The surface that this binder covers on its target, a Knr4/Smi1-like domain-containing protein from an unclassified Chryseobacterium, spans strands, helices and loops, with aromatic side chains lying among charged ones. The binder is a nanobody of 121 residues, numbered sequentially rather than by an antibody scheme. Every structure and binding effect described here is a computed prediction, not a measurement.

Target sequence: MKKVIFINKGLNNEDIKAVKCVDDKYMLLSYFVGQFRFLDDIQEVIDDLENVKNGLQTWGDIIYPLGNNWDIGYGNGSLDVENNVAYFLTGNKYNKSFKIPIQEFIDIMKDWKVFMT

Starting binder: QVQLVESGGGLVQAGGSLRLSCAASGFTVSSYNMHWYRQAPGKEREWVAAITTRRGKTHYADSVKGRFTISRDNAKNTVYLQMNSLKPEDTAVYYCNVLIPNKPDPFDIYWGQGTQVTVSA

Computed backbone of the complex, before any changes:
């Protein structure tokens, strides 16, 4: 079952590619994926997740140079990856926490890269 | 409420430099990708540069690479565009822009009012 879809959003004579959640409970996933709008940045996320999945790095190794947990918009939530599960953790009462397998998350990021090509 | 206010535009001779500022309020510039666009008379608005979130990566249109530098000052909640080696082709109204996630559309788009840059031959 898809959790997000990719759309072309027309606004003020601009055709902007975007990520939309199919259910409100996946809002943090759509926010996270849609923030990466350059192919090399999308690929960096894919590589980081692959390295965690393959045991080459921990999620802590990836976020340590950033000084914080990976923030999904200021105040909306955060992403934590542990035991090959991606935890999307809400920072407010309007969003919901959820988890997805790391491979599903990687596949979504790869599909986003293709859509943004 | 989200606001973006550009400043620093003006008239400059070819080969000169300008620094544009985009003062932001209603959100924290470090939490979102920030963009510069420009629109010359009779042309479509075109993307110029971006600075991404906490990784601080920068991206540029081919036409400005090596000449323009985007940066931000988180303490002042401000994004800058340093424009060097300016050409008459750089003449445009320059806009800063942010996409902020929101529903039912996946994001809202915010633009400033723009600042005019004119480069004379």
């Amino acid at each position: 079952m898809k959790k997000v879809i990719f759309i072309n959003k027309g606004l003020n004579n601009e055709d902007i590619k975007a990520v939309k959640c199919v259910d409100d409970k996946y809002m943090l996933l759509s926010y996270f994926v849609g923030q990466f709008r350059f192919l090399d940045d999308i690929q960096e996320v894919i590589d980081d997740l692959e390295n965690v999945k393959n045991g080459l790095q921990t999620w802590g190794d990836i976020i340590y140079p950033l000084g914080n947990n990976w923030d999904i918009g200021y105040g909306n939530g955060s992403l934590d990856v542990e035991n090959n599960v991606a935890y999307f953790l809400t920072g407010n009462k309007y969003n919901k926490s959820f988890k997805i397998p790391i491979q599903e998350f990687i596949d979504i990021m790869k599909d986003w890269k293709v859509f943004m090509t | 409420q989200v606001q973006l206010v550009e400043s620093g535009g003006g008239l400059v001779q070819a080969g000169g430099s300008l620094r544009l500022s985009c003062a932001a309020s209603g959100f924290t510039v470090s939490s979102y990708n920030m963009h510069w666009y420009r629109q010359a008379p009779g042309k479509e608005r075109e993307w110029v540069a971006a600075i991404t979130t906490r990784r601080g990566k920068t991206h540029y249109a081919d036409s400005v690479k090596g000449r323009f530098t985007i940066s931000r000052d988180n303490a002042k909640n401000t994004v800058y565009l340093q424009m060097n080696s300016l050409k008459p082709e750089d003449t445009a109204v320059y806009y800063c822009n942010v996409l902020i996630p929101n529903k039912p559309d996946p994001f809202d788009i915010y633009w400033g009012q723009g600042t005019q840059v004119t480069v004379s031959a």

The starting binder is the first lead, and every substitution is made in the binder.

The first candidate is K103P, in CDR3, where the lysine lies against target D24 and M27 and forms a salt bridge with D24. The variant is predicted to be about as strong a binder as the current lead. Proline touches target M27 and Y31, while the salt bridges from binder 103 to D24 and binder D105 to target K9 disappear. Nonpolar contact may offset their loss.

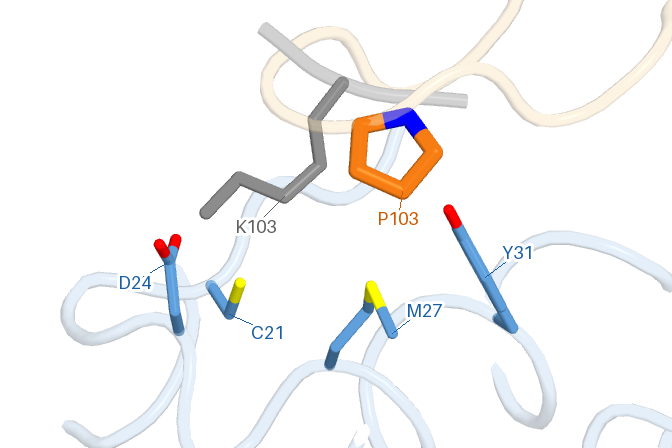
K103P near target D24, M27 and Y31, with the old side chain gray, the new one orange and target residues blue. These views use one predicted model apiece and draw its polar contacts as dashes; a bond that most other predictions lack is treated as absent in the text.

P101F and D105R come together in CDR3. The proline rests on target Y31, and the aspartate pairs with target K9. Predicted affinity comes out behind the current lead. No reliable bound arrangement emerges, so repulsion between the arginine and K9 is only a possible explanation.

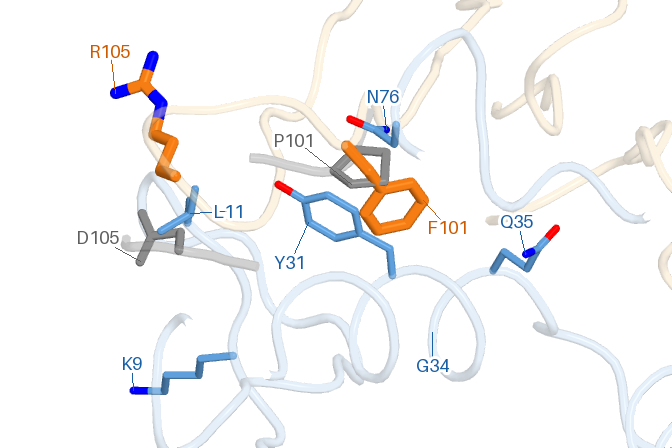
P101F and D105R with target K9, Y31 and Q35.

Next are N33F and N102Y. Binder N33, in CDR1, hydrogen-bonds to the backbone of target Q35, while N102 only grazes target Y31. The modelled complex appears less stable than the current lead. Tyrosine still hardly reaches Y31. Phenylalanine meets target Q35, F36 and F38 but cannot make the hydrogen bond, which may matter more than the added surface.

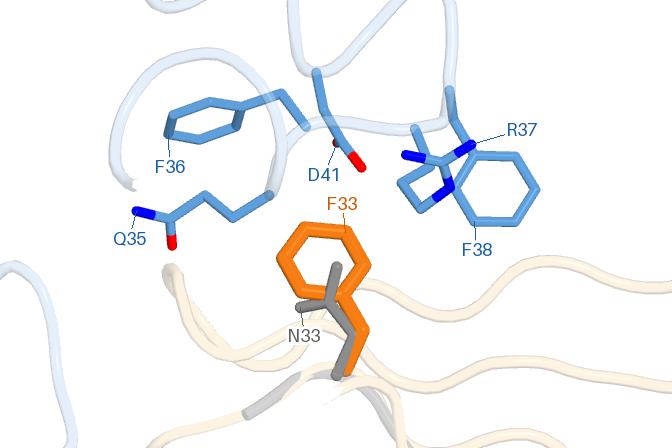
N33F with target Q35, F36 and F38.

F107L shrinks a CDR3 side chain that lies across target K9, I16 and A18. Put simply, the binder is expected to stick about as tightly as before. Leucine keeps the A18 contact, and its backbone hydrogen-bonds to K9, suggesting that a ring is not essential here.

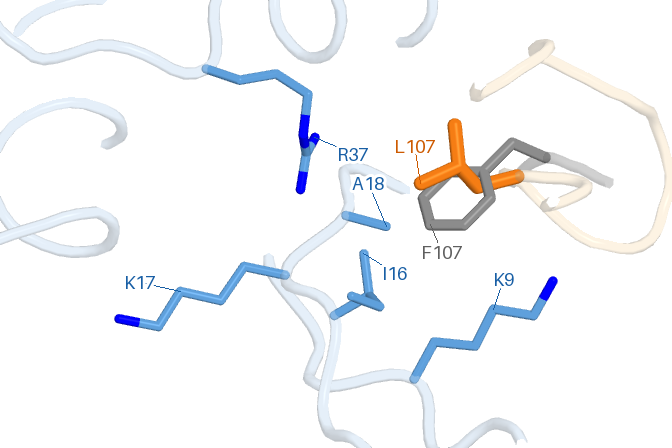
F107L with target K9, I16 and A18.

N33Y and D105Y replace the residues that bond to the target's Q35 backbone and K9 side chain, respectively. Predicted binding is down against the current lead. Y33 touches target Q35 and F38 and hydrogen-bonds to target D41, while Y105 finds no lasting partner. Either lost interaction could be responsible.

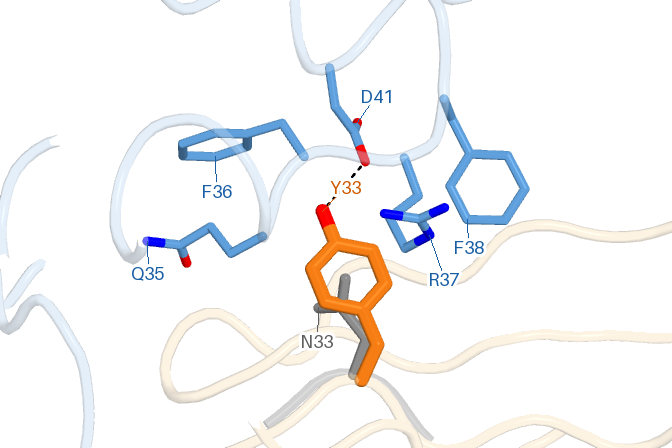
N33Y with target Q35, F38 and D41.

The next candidate pairs R55K with I109Y. The arginine, in CDR2, forms salt bridges with target E44 and D48, and the isoleucine sits on target L11 and I16. The variant is a weaker predicted binder than the current lead. Lysine reaches only E44, tyrosine keeps the isoleucine's partners, and binder K57 and P106 lose some packing. The cost cannot be assigned to either substitution.

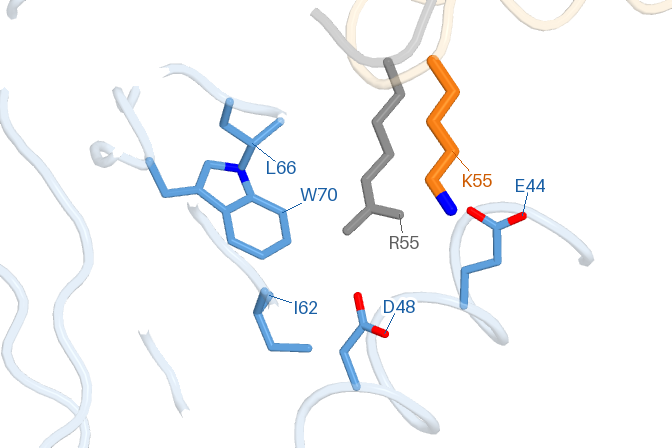
R55K with target E44 and D48.

P101T and D105N put neutral polar side chains in place of the proline on target Y31 and the aspartate at target K9. Computed affinity falls far behind the current lead. The model gives no dependable placement of the binder. Losing proline's rigidity and the charge together may unsettle CDR3.

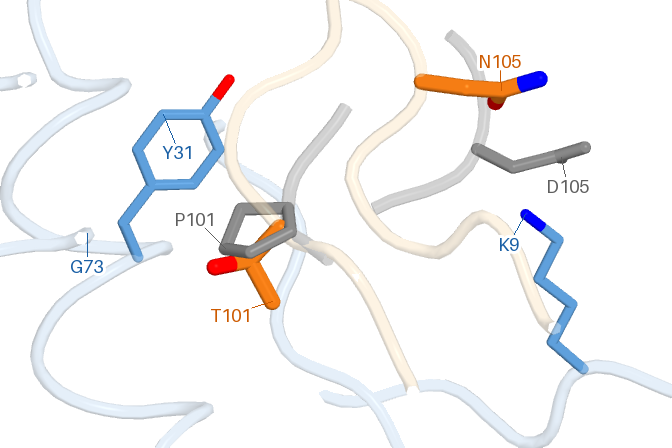
P101T and D105N with target K9 and Y31.

H59L alters a CDR2 histidine that both leans on target F38 and hydrogen-bonds to target D41. The predicted complex appears far less stable than the current lead, and its geometry is uncertain. Leucine offers nonpolar surface but neither a flat ring nor a hydrogen-bonding group, and this spot probably needs one or both.

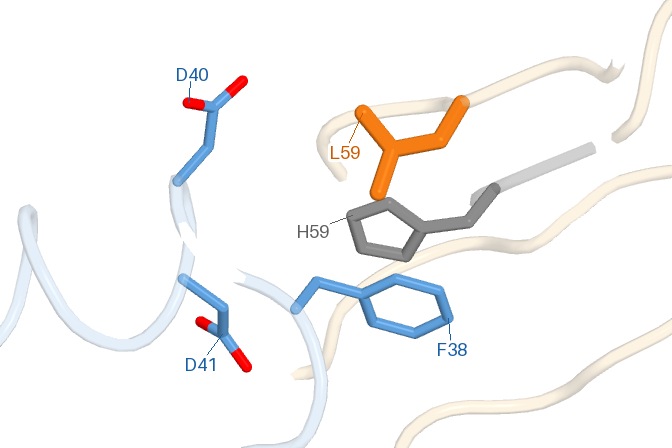
H59L with target F38, D40 and D41.

T52K lengthens another CDR2 neighbor of target F38. In the prediction, the binder sticks far less tightly than the current lead. No trustworthy set of contacts results, but a long, charged side chain plausibly crowds the space around the F38 ring.

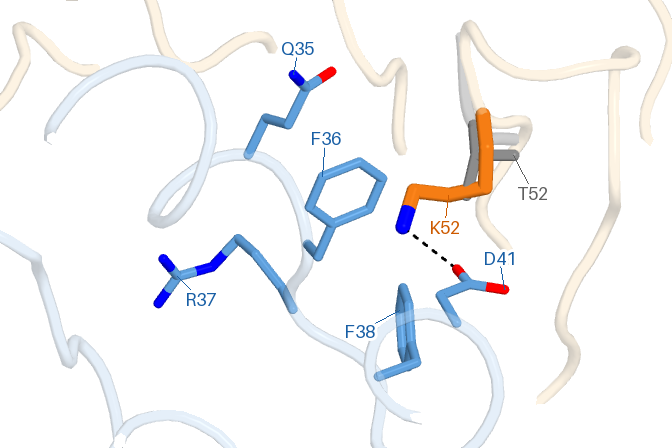
T52K with target R37, F38 and D41.

T52I changes the same threonine beside target F38, along with N102P at the residue that brushes target Y31. Modelled binding is sharply down, again without a credible bound arrangement. Position 52 may need to stay small, though proline could equally distort CDR3.

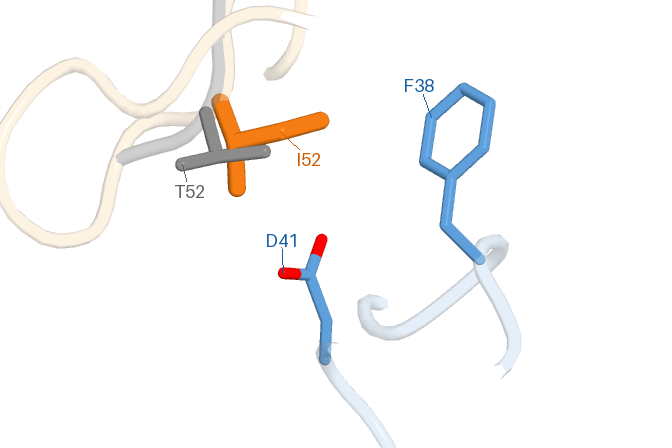
T52I with target F38 and D41.

R55P and P101F replace the arginine paired with target E44 and D48 and the proline on target Y31. This variant is predicted to be a stronger binder and becomes the current lead. P55 just brushes target P65 and L66, while F101 lies against Y31 and Q35. The larger ring may improve packing, and proline may stiffen CDR2, but their shares are unknown. In this lead, binder R54 pairs with E44, so that acid still has a partner.

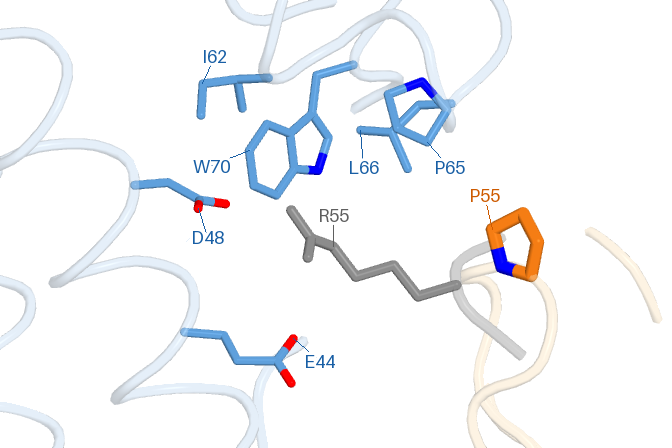
R55P with target E44, D48, P65 and L66.

T28I changes a CDR1 threonine that has no lasting contact with the target. Predicted affinity comes out about even, and the current lead stays. Isoleucine finds no steady partner either, and the salt bridge between binder R54 and target E44 drops out.

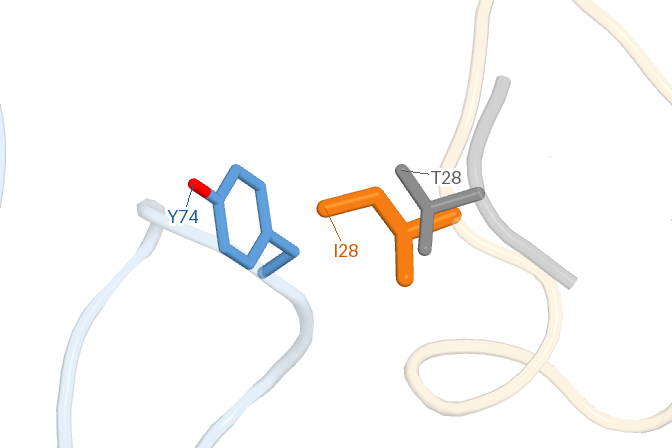
T28I near target Y74.

S31I and F101Q alter the binder's serine on target Y74 and its phenylalanine on target Y31 and Q35. The computed complex appears less stable than the current lead. Isoleucine still touches Y74. Glutamine keeps Y31 and makes a backbone hydrogen bond to Y74, but no longer covers Q35. Either the missing ring or the extra bulk at binder position 31 could explain the decline.

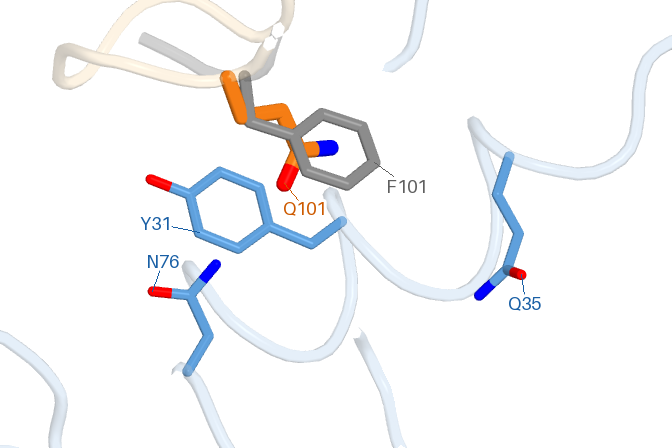
F101Q with target Y31 and Q35.

L99D puts an acid in CDR3 where leucine rests against target R37. The binder is predicted to stick far less tightly than the current lead. Aspartate scarcely reaches R37, and contacts from binder H35, K103 and D105 are lost too. Leucine probably supplies nonpolar support that a short, charged group cannot, even beside an opposite charge.

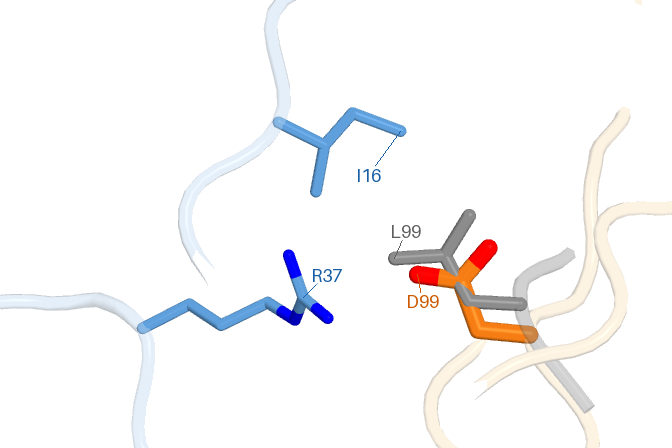
L99D with target I16 and R37.

N33E and F107W change the asparagine bonded to the target's Q35 backbone and the phenylalanine over target K9, I16 and A18. Expected binding is down against the current lead. Glutamate touches target R37 and F38 but sits near the like charge of D41. Tryptophan reaches target G34 and the V19 backbone, while binder P106 loses its packing. Repulsion and crowding are both plausible causes.

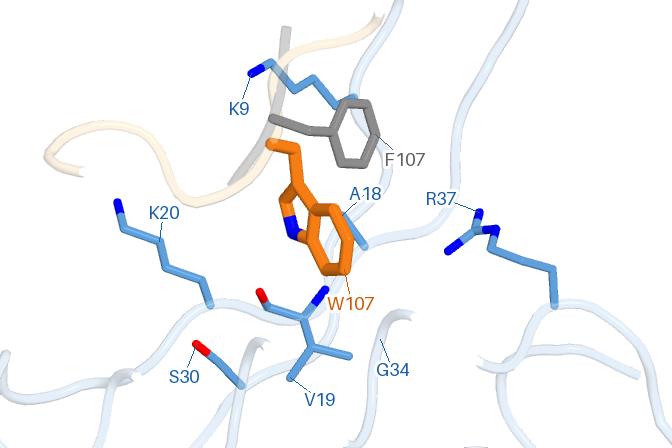
F107W with target K9, A18, V19 and G34.

K103Y and I109E replace the lysine at target D24 and M27 and the isoleucine on target L11 and I16. The variant is a stronger predicted binder and takes over as the current lead. Tyrosine gives up the salt bridge but spreads over target C21, D24 and M27, while glutamate touches only L11. Binder F101 also gains target G73. Broader aromatic packing is a reasonable explanation, though neither substitution is tested alone.

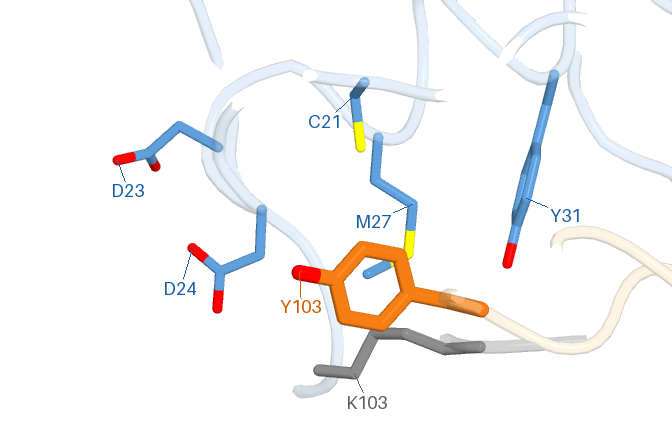
K103Y with target C21, D24 and M27.

T28I is now made in this lead, where the threonine again has no steady partner. Predicted affinity comes out ahead, and the substitution is kept. This time isoleucine settles against target Y74, and binder F101 gains contact with target Q35. The intervening substitutions may have shifted the binder enough to bring Y74 within reach, so a neutral result need not hold in a new background.

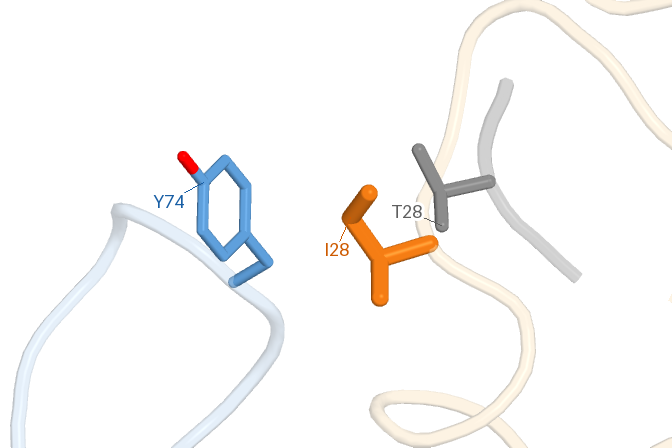
T28I with target Y74.

This candidate is the best overall. It carries T28I, R55P, P101F, K103Y and I109E, has a confidently modelled interface, and is predicted to bind far better than the start.

Final binder: QVQLVESGGGLVQAGGSLRLSCAASGFIVSSYNMHWYRQAPGKEREWVAAITTRPGKTHYADSVKGRFTISRDNAKNTVYLQMNSLKPEDTAVYYCNVLIFNYPDPFDEYWGQGTQVTVSA

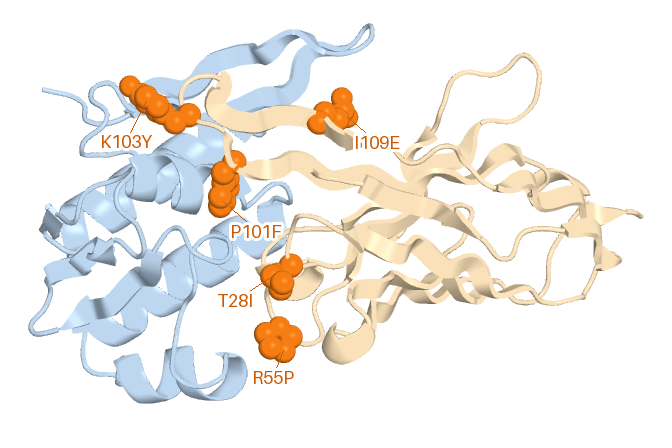
The final complex, with the target pale blue, the binder pale orange and side chains that differ from the start as orange spheres.

The predictions favor a binder that surrounds target F38 with H35, W47, A50 and H59, the histidine at 59 also bonding to target D41. Nearby, they favor a small threonine at binder 52, a nonpolar leucine at 99 against target R37, and asparagine at 33 for the target's Q35 backbone, although 33 was only changed alongside other positions. Binder R54 and K57 supply positive charge to target D40, D41, E44 and D48, leaving room for proline at 55.

The favored designs also place aromatic rings at binder 101 and 103, along target M27, Y31 and Q35, and isoleucine at 28 once it can reach target Y74. Binder 107 accepts phenylalanine or leucine over target A18, and 109 tolerates glutamate. The clearest things to avoid are lysine at 52, leucine at 59 and aspartate at 99, each predicted to weaken binding greatly by itself. Replacing binder N33 or D105 also warrants caution, since every paired change involving either is predicted to bind worse.